The patch of DnaK that this nanobody covers is a mixed one: greasy side chains from strands and a helix sit among positively and negatively charged ones, with loops at the edge. DnaK is a bacterial chaperone that helps other proteins fold, and the sequence shown may be only one domain of it.

Target, DnaK: MTMIGIDLGTTNSLCAYWDNDKPVIIPNVLGKHLTPSVVSVDDTGEILVGQIAQERLITHPGLTAAAFKRYMGTEKLYTMGSHVFTPEELSSFVLRALKADAEAYLGHPVTEAVISVPAYFNDTQRKATKRQLSWPDSKWSV
Starting binder, a nanobody: QVQLVESGGGLVQAGGSLRLSCAASGSIKGIIAMGWYRQAPGKQRELVAAITSSGIINYADSVKGRFTLSRDNAKNTVYLQMNSLKPEDTAVYYCNVESLKSYWGQGTQVTVSS

This is the structural model for those sequences.
């Protein structure tokens, strides 16, 4: 089983694994290294994540949410069609989409992930910060 | 409580066909992806095919051109059409649904005799 690293950013997220001591960024199913941290509900009630969801910020603003990471731990709720989501649930959809992309790229299930602080933040302020999100059937570490 | 129910497995001669189906016993909130994995004795479970909610399908290289993944219009059922079966396709096939939780079926045996 391969452990993946996830950078869950406010605007964009990415995923990587180790290949012989070197980190390798895992492309999403569109072949891109960055996945917008955006969630949208489609016409059938299913969840879209990333670039496709970001395109819907303008066309379907009542079904699309972004920048929800900053509201984790608050009482904020997102009403999106017939769904009501917490910031934690929206962040979990992004994590699950990155996991699915990693599994597609690697060809096998992924059951362990490390969530890290984005490297582009001020290194002193972010270096010791750890993030953990619910991934109920997987091991989390920071 | 949601359960995934697989059907369509069995014994088939090489070159034959099988169609697997997987249906959820209830509503799953926020489906992101659905698909099939397989595990042969003594091997790791491997991806066979998966479809995202946006409709993007990914196949393992070993099954491309032989297997076809599809969903019904109600989006509660995913199908795997397996053609030109080979003995190396022998495995337990597991349905997987990714949402707020990762859901797995109990598996269905596919055995391809030479």
């Amino acid at each position: 089983m391969t452990m993946i690293g996830i950078d869950l950013g406010t605007t964009n997220s990415l995923c990587a694994y180790w290949d012989n001591d070197k980190p390798v960024i895992i492309p999403n199913v569109l072949g891109k290294h960055l996945t917008p941290s955006v969630v949208s509900v489609d016409d059938t009630g299913e969840i879209l994540v990333g670039q496709i969801a970001q395109e819907r910020l303008i066309t379907h603003p009542g079904l699309t949410a972004a920048a929800f990471k900053r509201y984790m731990g608050t009482e904020k709720l997102y009403t999106m069609g017939s769904h009501v989501f917490t910031p934690e649930e929206l962040s979990s959809f992004v994590l699950r989409a990155l996991k699915a992309d990693a599994e597609a790229y690697l060809g096998h299930p992924v059951t362990e992930a490390v969530i890290s602080v984005p490297a582009y933040f001020n290194d002193t302020q972010r270096k010791a910060t750890k993030r953990q999100l619910s991934w109920p059937d997987s091991k989390w570490s920071v | 409580q949601v359960q995934l129910v697989e059907s369509g497995g069995g014994l088939v001669q090489a070159g034959g066909s099988l169609r697997l189906s997987c249906a959820a016993s209830g509503s799953i909130k926020g489906i992101i992806a659905m698909g099939w994995y397989r595990q042969a004795p003594g091997k790791q479970r491997e991806l066979v095919a998966a479809i995202t909610s946006s409709g993007i399908i990914n196949y393992a290289d070993s099954v491309k051109g032989r297997f076809t993944l599809s969903r019904d219009n109600a989006k509660n059922t995913v199908y795997l059409q397996m053609n030109s079966l080979k003995p190396e396709d022998t495995a337990v096939y597991y349905c997987n649904v990714e949402s707020l939780k990762s859901y797995w079926g109990q598996g269905t045996q596919v055995t391809v005799s030479s």

Residues are numbered sequentially along each chain as shown. All structures and outcomes here were computed, by comparing the interfaces a structure prediction model gave for each design, and none was measured; whether any of these designs really binds is unknown.

On the target, strand residues E46, I47 and F85 faced the binder's first two loops (CDR1 and CDR2). Helix residues F93, R96, A97 and K99 lay under CDR1 and the third loop (CDR3), while G107 and P109 met the binder's framework. In the starting model, binder I32 sat against I47, F93, R96 and A97, and binder E98 formed salt bridges with R96 and K99. This design was the first template, the best design so far. Each candidate changed the current template, and its mutations are named before its outcome so that you can guess first.

The first candidate carried G30->Q in CDR1 and E98->S in CDR3. Binder G30 only grazed the target's I47 and F93, while E98 held its salt bridges to R96 and K99, with the target's E103 a like charge nearby. Predicted affinity decreased sharply, and the template stayed. The model settled on no reliable placement, so there were no new contacts to read. Losing the negative charge opposite R96 and K99 may have contributed, but the two mutations cannot be separated.

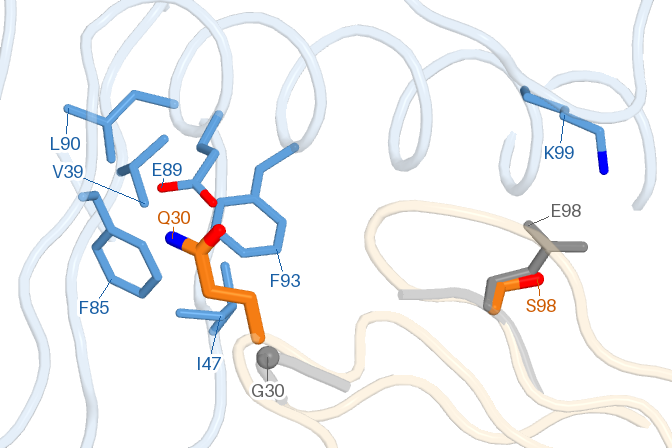
G30->Q and E98->S laid onto the earlier design's pose, with the old side chains gray, the new ones orange and target residues including I47, F93 and K99 blue. In every panel, a dashed line is a polar contact in that particular model; the description keeps to bonds found in a majority of the models.

The next candidate combined I31->V and I32->L, both in CDR1. I31 paired backbone to backbone with the target's I47, and I32 packed against I47, F93, R96 and A97. Predicted binding was essentially unchanged, so the template was kept. V31 retained the backbone pairing and rested against E46, while L32 kept all of I32's contacts. These are swaps among greasy side chains, which probably explains the small effect.

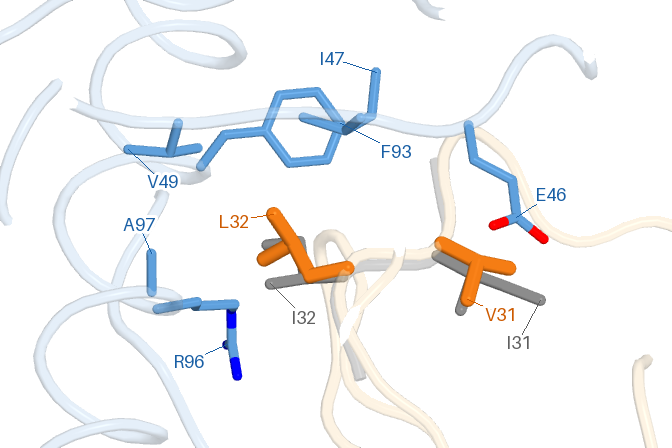
I31->V and I32->L near target residues E46, I47, F93, R96 and A97.

S53->V in CDR2 and L100->I in CDR3 came next. S53 packed on the target's E46 and its side chain hydrogen-bonded to the backbone of I47; L100 packed on E89 and F93. The pair was computed to be strongly unfavorable, and the template remained. No dependable pose emerged. Valine cannot make the hydrogen bond that serine's hydroxyl made, a plausible cause, though L100->I was not tested alone.

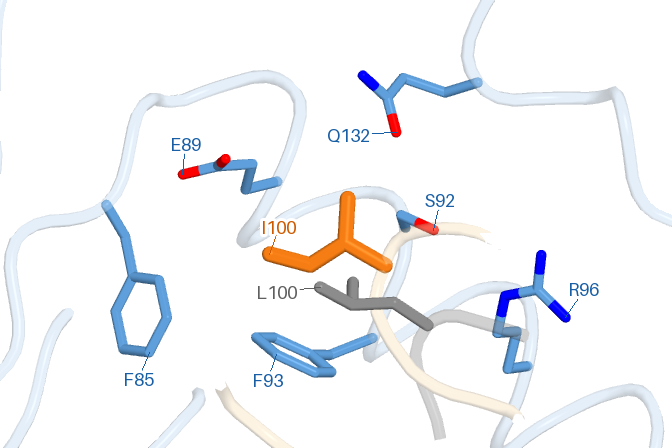
L100->I near target residues E89, F93 and R96.

Another candidate joined G30->F to I32->L. G30 still only grazed I47 and F93, and I32 packed on I47, F93, R96 and A97. Predicted affinity increased greatly, and this design became the template. F30 packed on the target's I47, H83, F85 and F93, with a backbone pairing to G45, while L32 kept the old contacts of I32. A large aromatic ring among greasy neighbors is a likely source of the gain. I32->L had also been part of the neutral pair, which hints that F30 mattered more, without proving it.

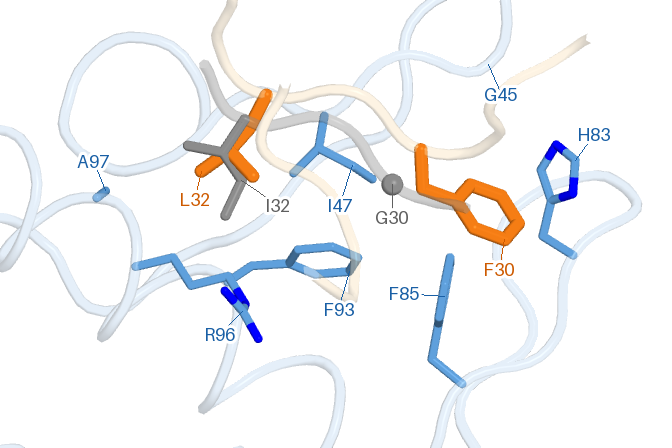
G30->F and I32->L near target residues G45, I47, H83, F85 and F93.

On this new template, F30->W was paired with S102->D in CDR3. F30 had the contacts just described; S102 hydrogen-bonded to the target's R96 and packed on P136. The combination was expected to reduce affinity severely, and the template was retained. The model could not place it with confidence. Tryptophan is aromatic too but larger, so it may not have fitted where phenylalanine did; the share owed to D102 is unknown.

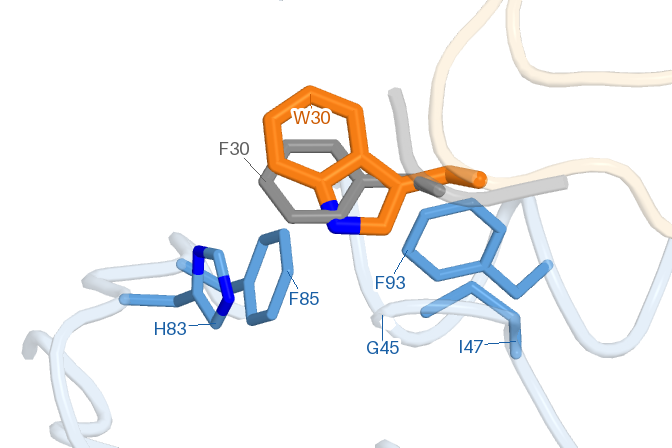
F30->W near target residues G45, I47, H83, F85 and F93.

Then A33->V in CDR1 was combined with L100->I. A33 had no steady contact with the target, while L100 packed on E89 and F93 and its backbone hydrogen-bonded to R96. Predicted binding was stronger, and the pair was carried forward into a new template. V33 now packed on the target's A100; I100 kept F93 and the backbone bond but gave up E89. Valine's extra greasy bulk may have helped, though the credit belongs to the pair.

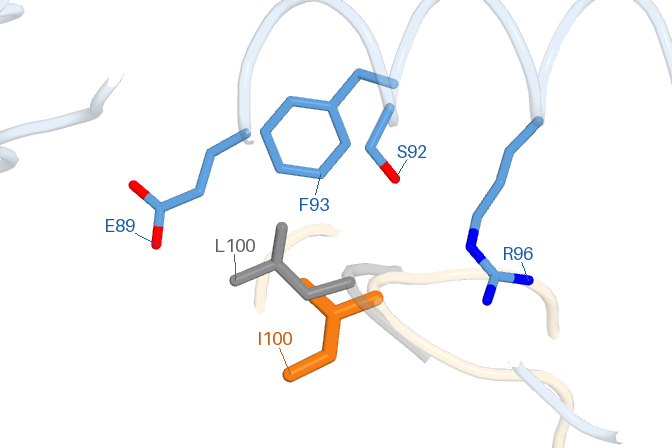
L100->I near target residues E89, S92, F93 and R96.

A single mutation followed, T52->R in CDR2. T52 made only slight contact with the target's V29. The change was computed to be favorable, and R52 entered the template. Its long side chain packed on V29 and A100, hydrogen-bonded to the backbone of A100 and formed a salt bridge with D101. Because nothing else was changed, the gain can be assigned to this position, and the attraction between opposite charges is a likely reason.

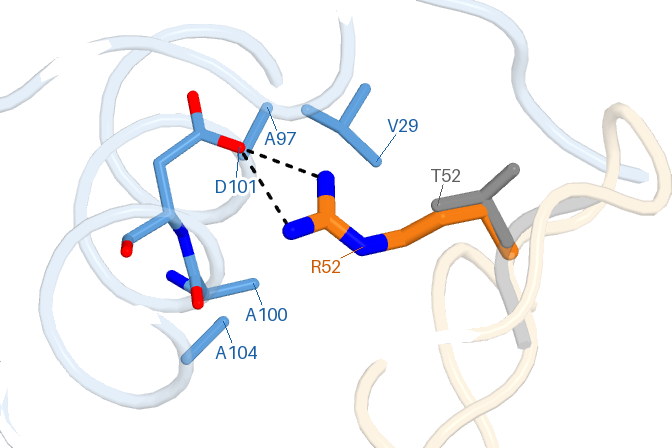
T52->R near target residues V29, A100 and D101.

S53->D and E98->D were tried together. S53 hydrogen-bonded to the target's E46 and to the backbone of I47; E98 held its salt bridges to R96 and K99. Predicted affinity fell steeply, leaving the template as it was. Again the model offered no trustworthy arrangement. D53 would bring a negative charge toward the target's E46, so repulsion is a reasonable suspect, but the shorter acid at 98 could also have mattered.

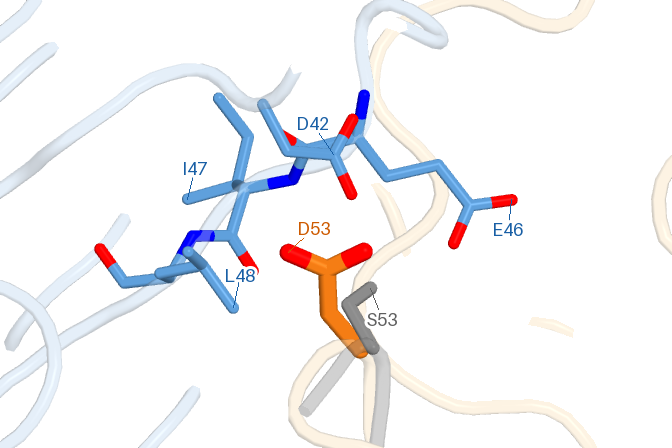
S53->D laid onto the earlier design's pose, near target residues D42, E46, I47 and L48.

The following candidate had I31->T and S102->Q. I31 packed on the target's E46 and paired backbone to backbone with I47, while S102 now only brushed R96. Predicted binding was much weaker, and the template did not change. T31 hydrogen-bonded to E46 through both backbone and side chain, but the pairing with I47 was gone, as was S53's bond to E46. Q102 touched R96, K99 and E103 only lightly. Losing a greasy side chain at 31 may have hurt, yet the contacts do not fully account for so large a drop.

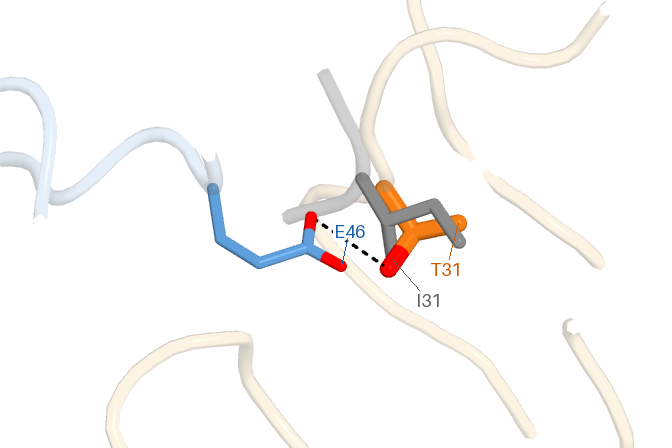
I31->T near target residue E46.

In CDR3, S99->L and S102->Y were introduced together. S99 hydrogen-bonded through its backbone to the target's R96, and S102 lightly touched the same residue. The pair was computed to be highly unfavorable, so the template stood. No convincing pose was found. Both new side chains are much larger than serine and may have been hard to accommodate, but which one did more harm is unresolved.

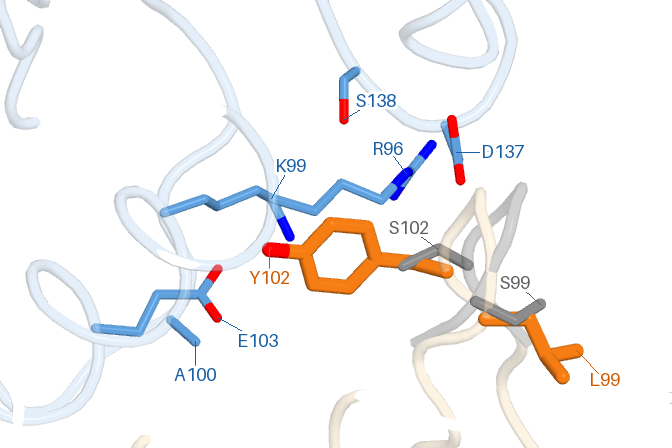
S99->L and S102->Y laid onto the earlier design's pose, near target residues R96, K99, A100 and E103.

I100->V was tested by itself. I100 held a backbone hydrogen bond to the target's R96. Predicted affinity barely moved, and the template kept its isoleucine. V100 preserved that bond and packed on F93. The two side chains are alike in shape and greasiness, which probably explains the tie.

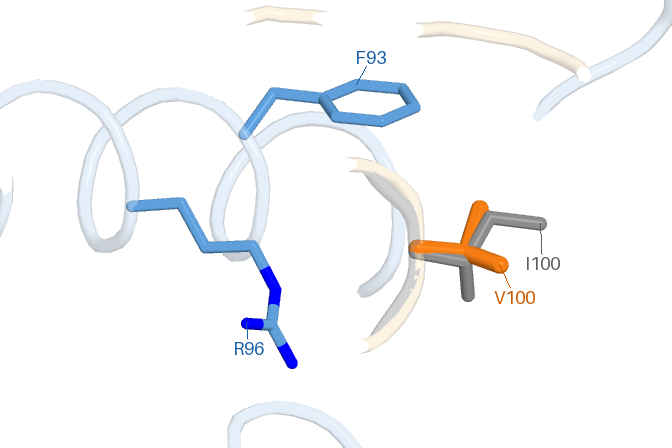
I100->V near target residues F93 and R96.

R52->K was paired with K101->R in CDR3. R52 packed on the target's V29 and A100, bonded to the backbone of A100 and bridged to D101; K101 only grazed R96 and S134. The pair was expected to reduce affinity greatly, and the template was unchanged. K52 kept V29 and the salt bridge but lost both contacts with A100, and S53 lost its bond to the backbone of I47. Keeping the positive charge at 52 was evidently not enough to rescue this pair, though the part played by R101 is unclear.

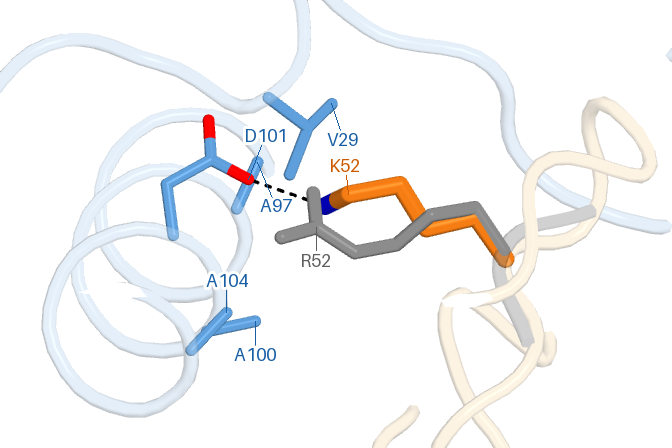
R52->K near target residues V29, A97, A100 and D101.

R52->G then changed position 52 alone, removing the side chain that reached V29, A100 and D101. Predicted binding was weaker, a plain loss rather than a collapse, and R52 stayed in the template. G52 had no steady contact with the target, and losing the salt bridge is a likely reason. Since removing the whole side chain cost less than the R52->K and K101->R pair, R101 or the combination probably added to that earlier loss.

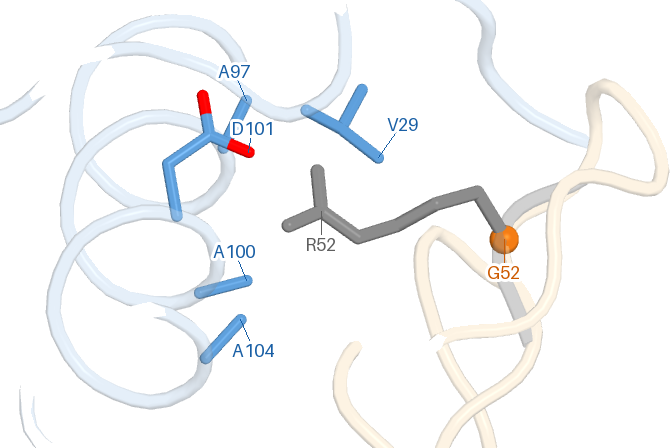
R52->G near target residues V29, A97, A100 and D101.

R52->E and S53->A came as neighbors in CDR2. R52 had its contacts with V29, A100 and D101, and S53 its hydrogen bonds to E46 and the backbone of I47. Predicted affinity dropped sharply, and the template held. The model reached no firm placement. E52 would set a negative charge against the target's D101, a probable problem, while alanine cannot make serine's side-chain hydrogen bonds; the two effects remain entangled.

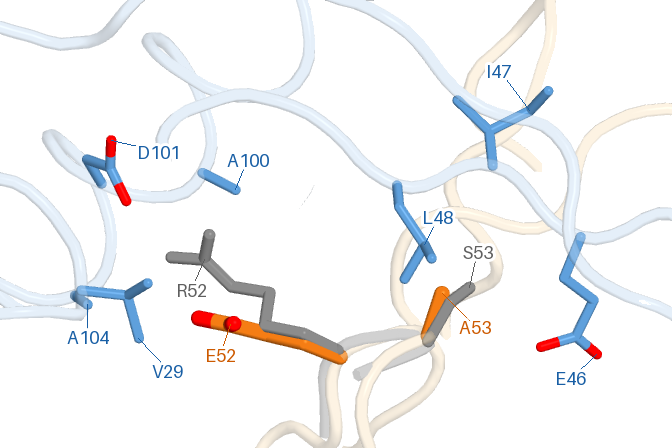
R52->E and S53->A laid onto the earlier design's pose, near target residues V29, E46, I47, A100 and D101.

L32->D was a lone mutation in CDR1, where L32 packed on the target's I47 and F93. It was computed to be strongly unfavorable, and the template was kept. D32 merely brushed R96, and the backbone pairings of F30 with G45 and of I31 with I47 disappeared. A charged side chain is poorly suited to greasy surroundings, the likely reason here.

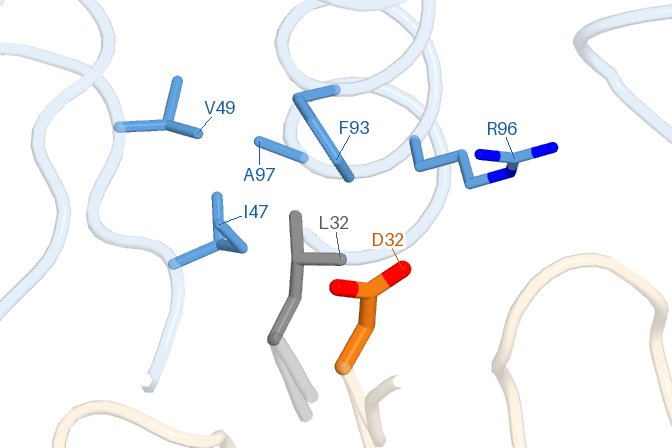
L32->D near target residues I47, V49, F93, R96 and A97.

I31->V returned, now with S102->K. I31 packed on the target's E46 and paired with the backbone of I47, and S102 grazed R96. Predicted binding was far weaker, and the template again stayed. V31 kept the backbone pairing but not the contact with E46, while K102 came close to K99, a like charge. Repulsion there is a likely cause, since I31->V had been harmless beside I32->L on the first template.

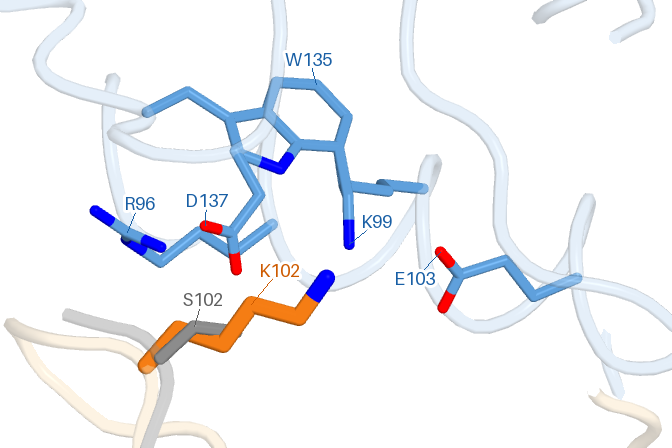
S102->K near target residues R96, K99, E103 and D137.

The best design overall was therefore the template carrying G30->F, I32->L, A33->V, T52->R and L100->I, with a predicted affinity far above that of the starting binder.

Final binder: QVQLVESGGGLVQAGGSLRLSCAASGSIKFILVMGWYRQAPGKQRELVAAIRSSGIINYADSVKGRFTLSRDNAKNTVYLQMNSLKPEDTAVYYCNVESIKSYWGQGTQVTVSS

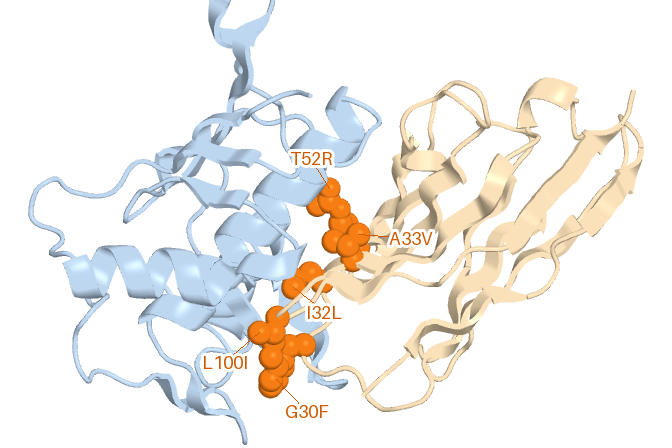
The whole final complex, with the target pale blue, the binder pale orange and the side chains that differ from the start shown as orange spheres.

What do the predictions favor against this surface of DnaK? In CDR1, they favor greasy side chains facing the target's I47 and F93. Phenylalanine at binder position 30 came with the largest gain, while glutamine and tryptophan there failed, each alongside a second mutation. Position 32 accepted isoleucine or leucine, but aspartate alone was very costly. Isoleucine suits position 31; valine was tolerated in one pair but not in another, and threonine failed in a pair. Valine at 33 arrived in a favorable pair, so its own value is unproven.

In CDR2, position 52 gives the clearest lesson: arginine, reaching A100 and D101, was predicted to beat both threonine and glycine in single changes. A negative charge there is best avoided. Serine at 53 is the safest choice, since valine, aspartate and alanine all failed, though always with a partner.

In CDR3, the predictions favor keeping glutamate at 98, opposite the target's R96 and K99; serine and aspartate failed there, again only in pairs. Position 100 can be isoleucine or valine. Serine is the cautious choice at 99 and 102, because every pair that replaced either one was predicted to be much worse. The framework contacts, such as Y37 with E103 and R71 with E46, were never varied, so their importance remains untested.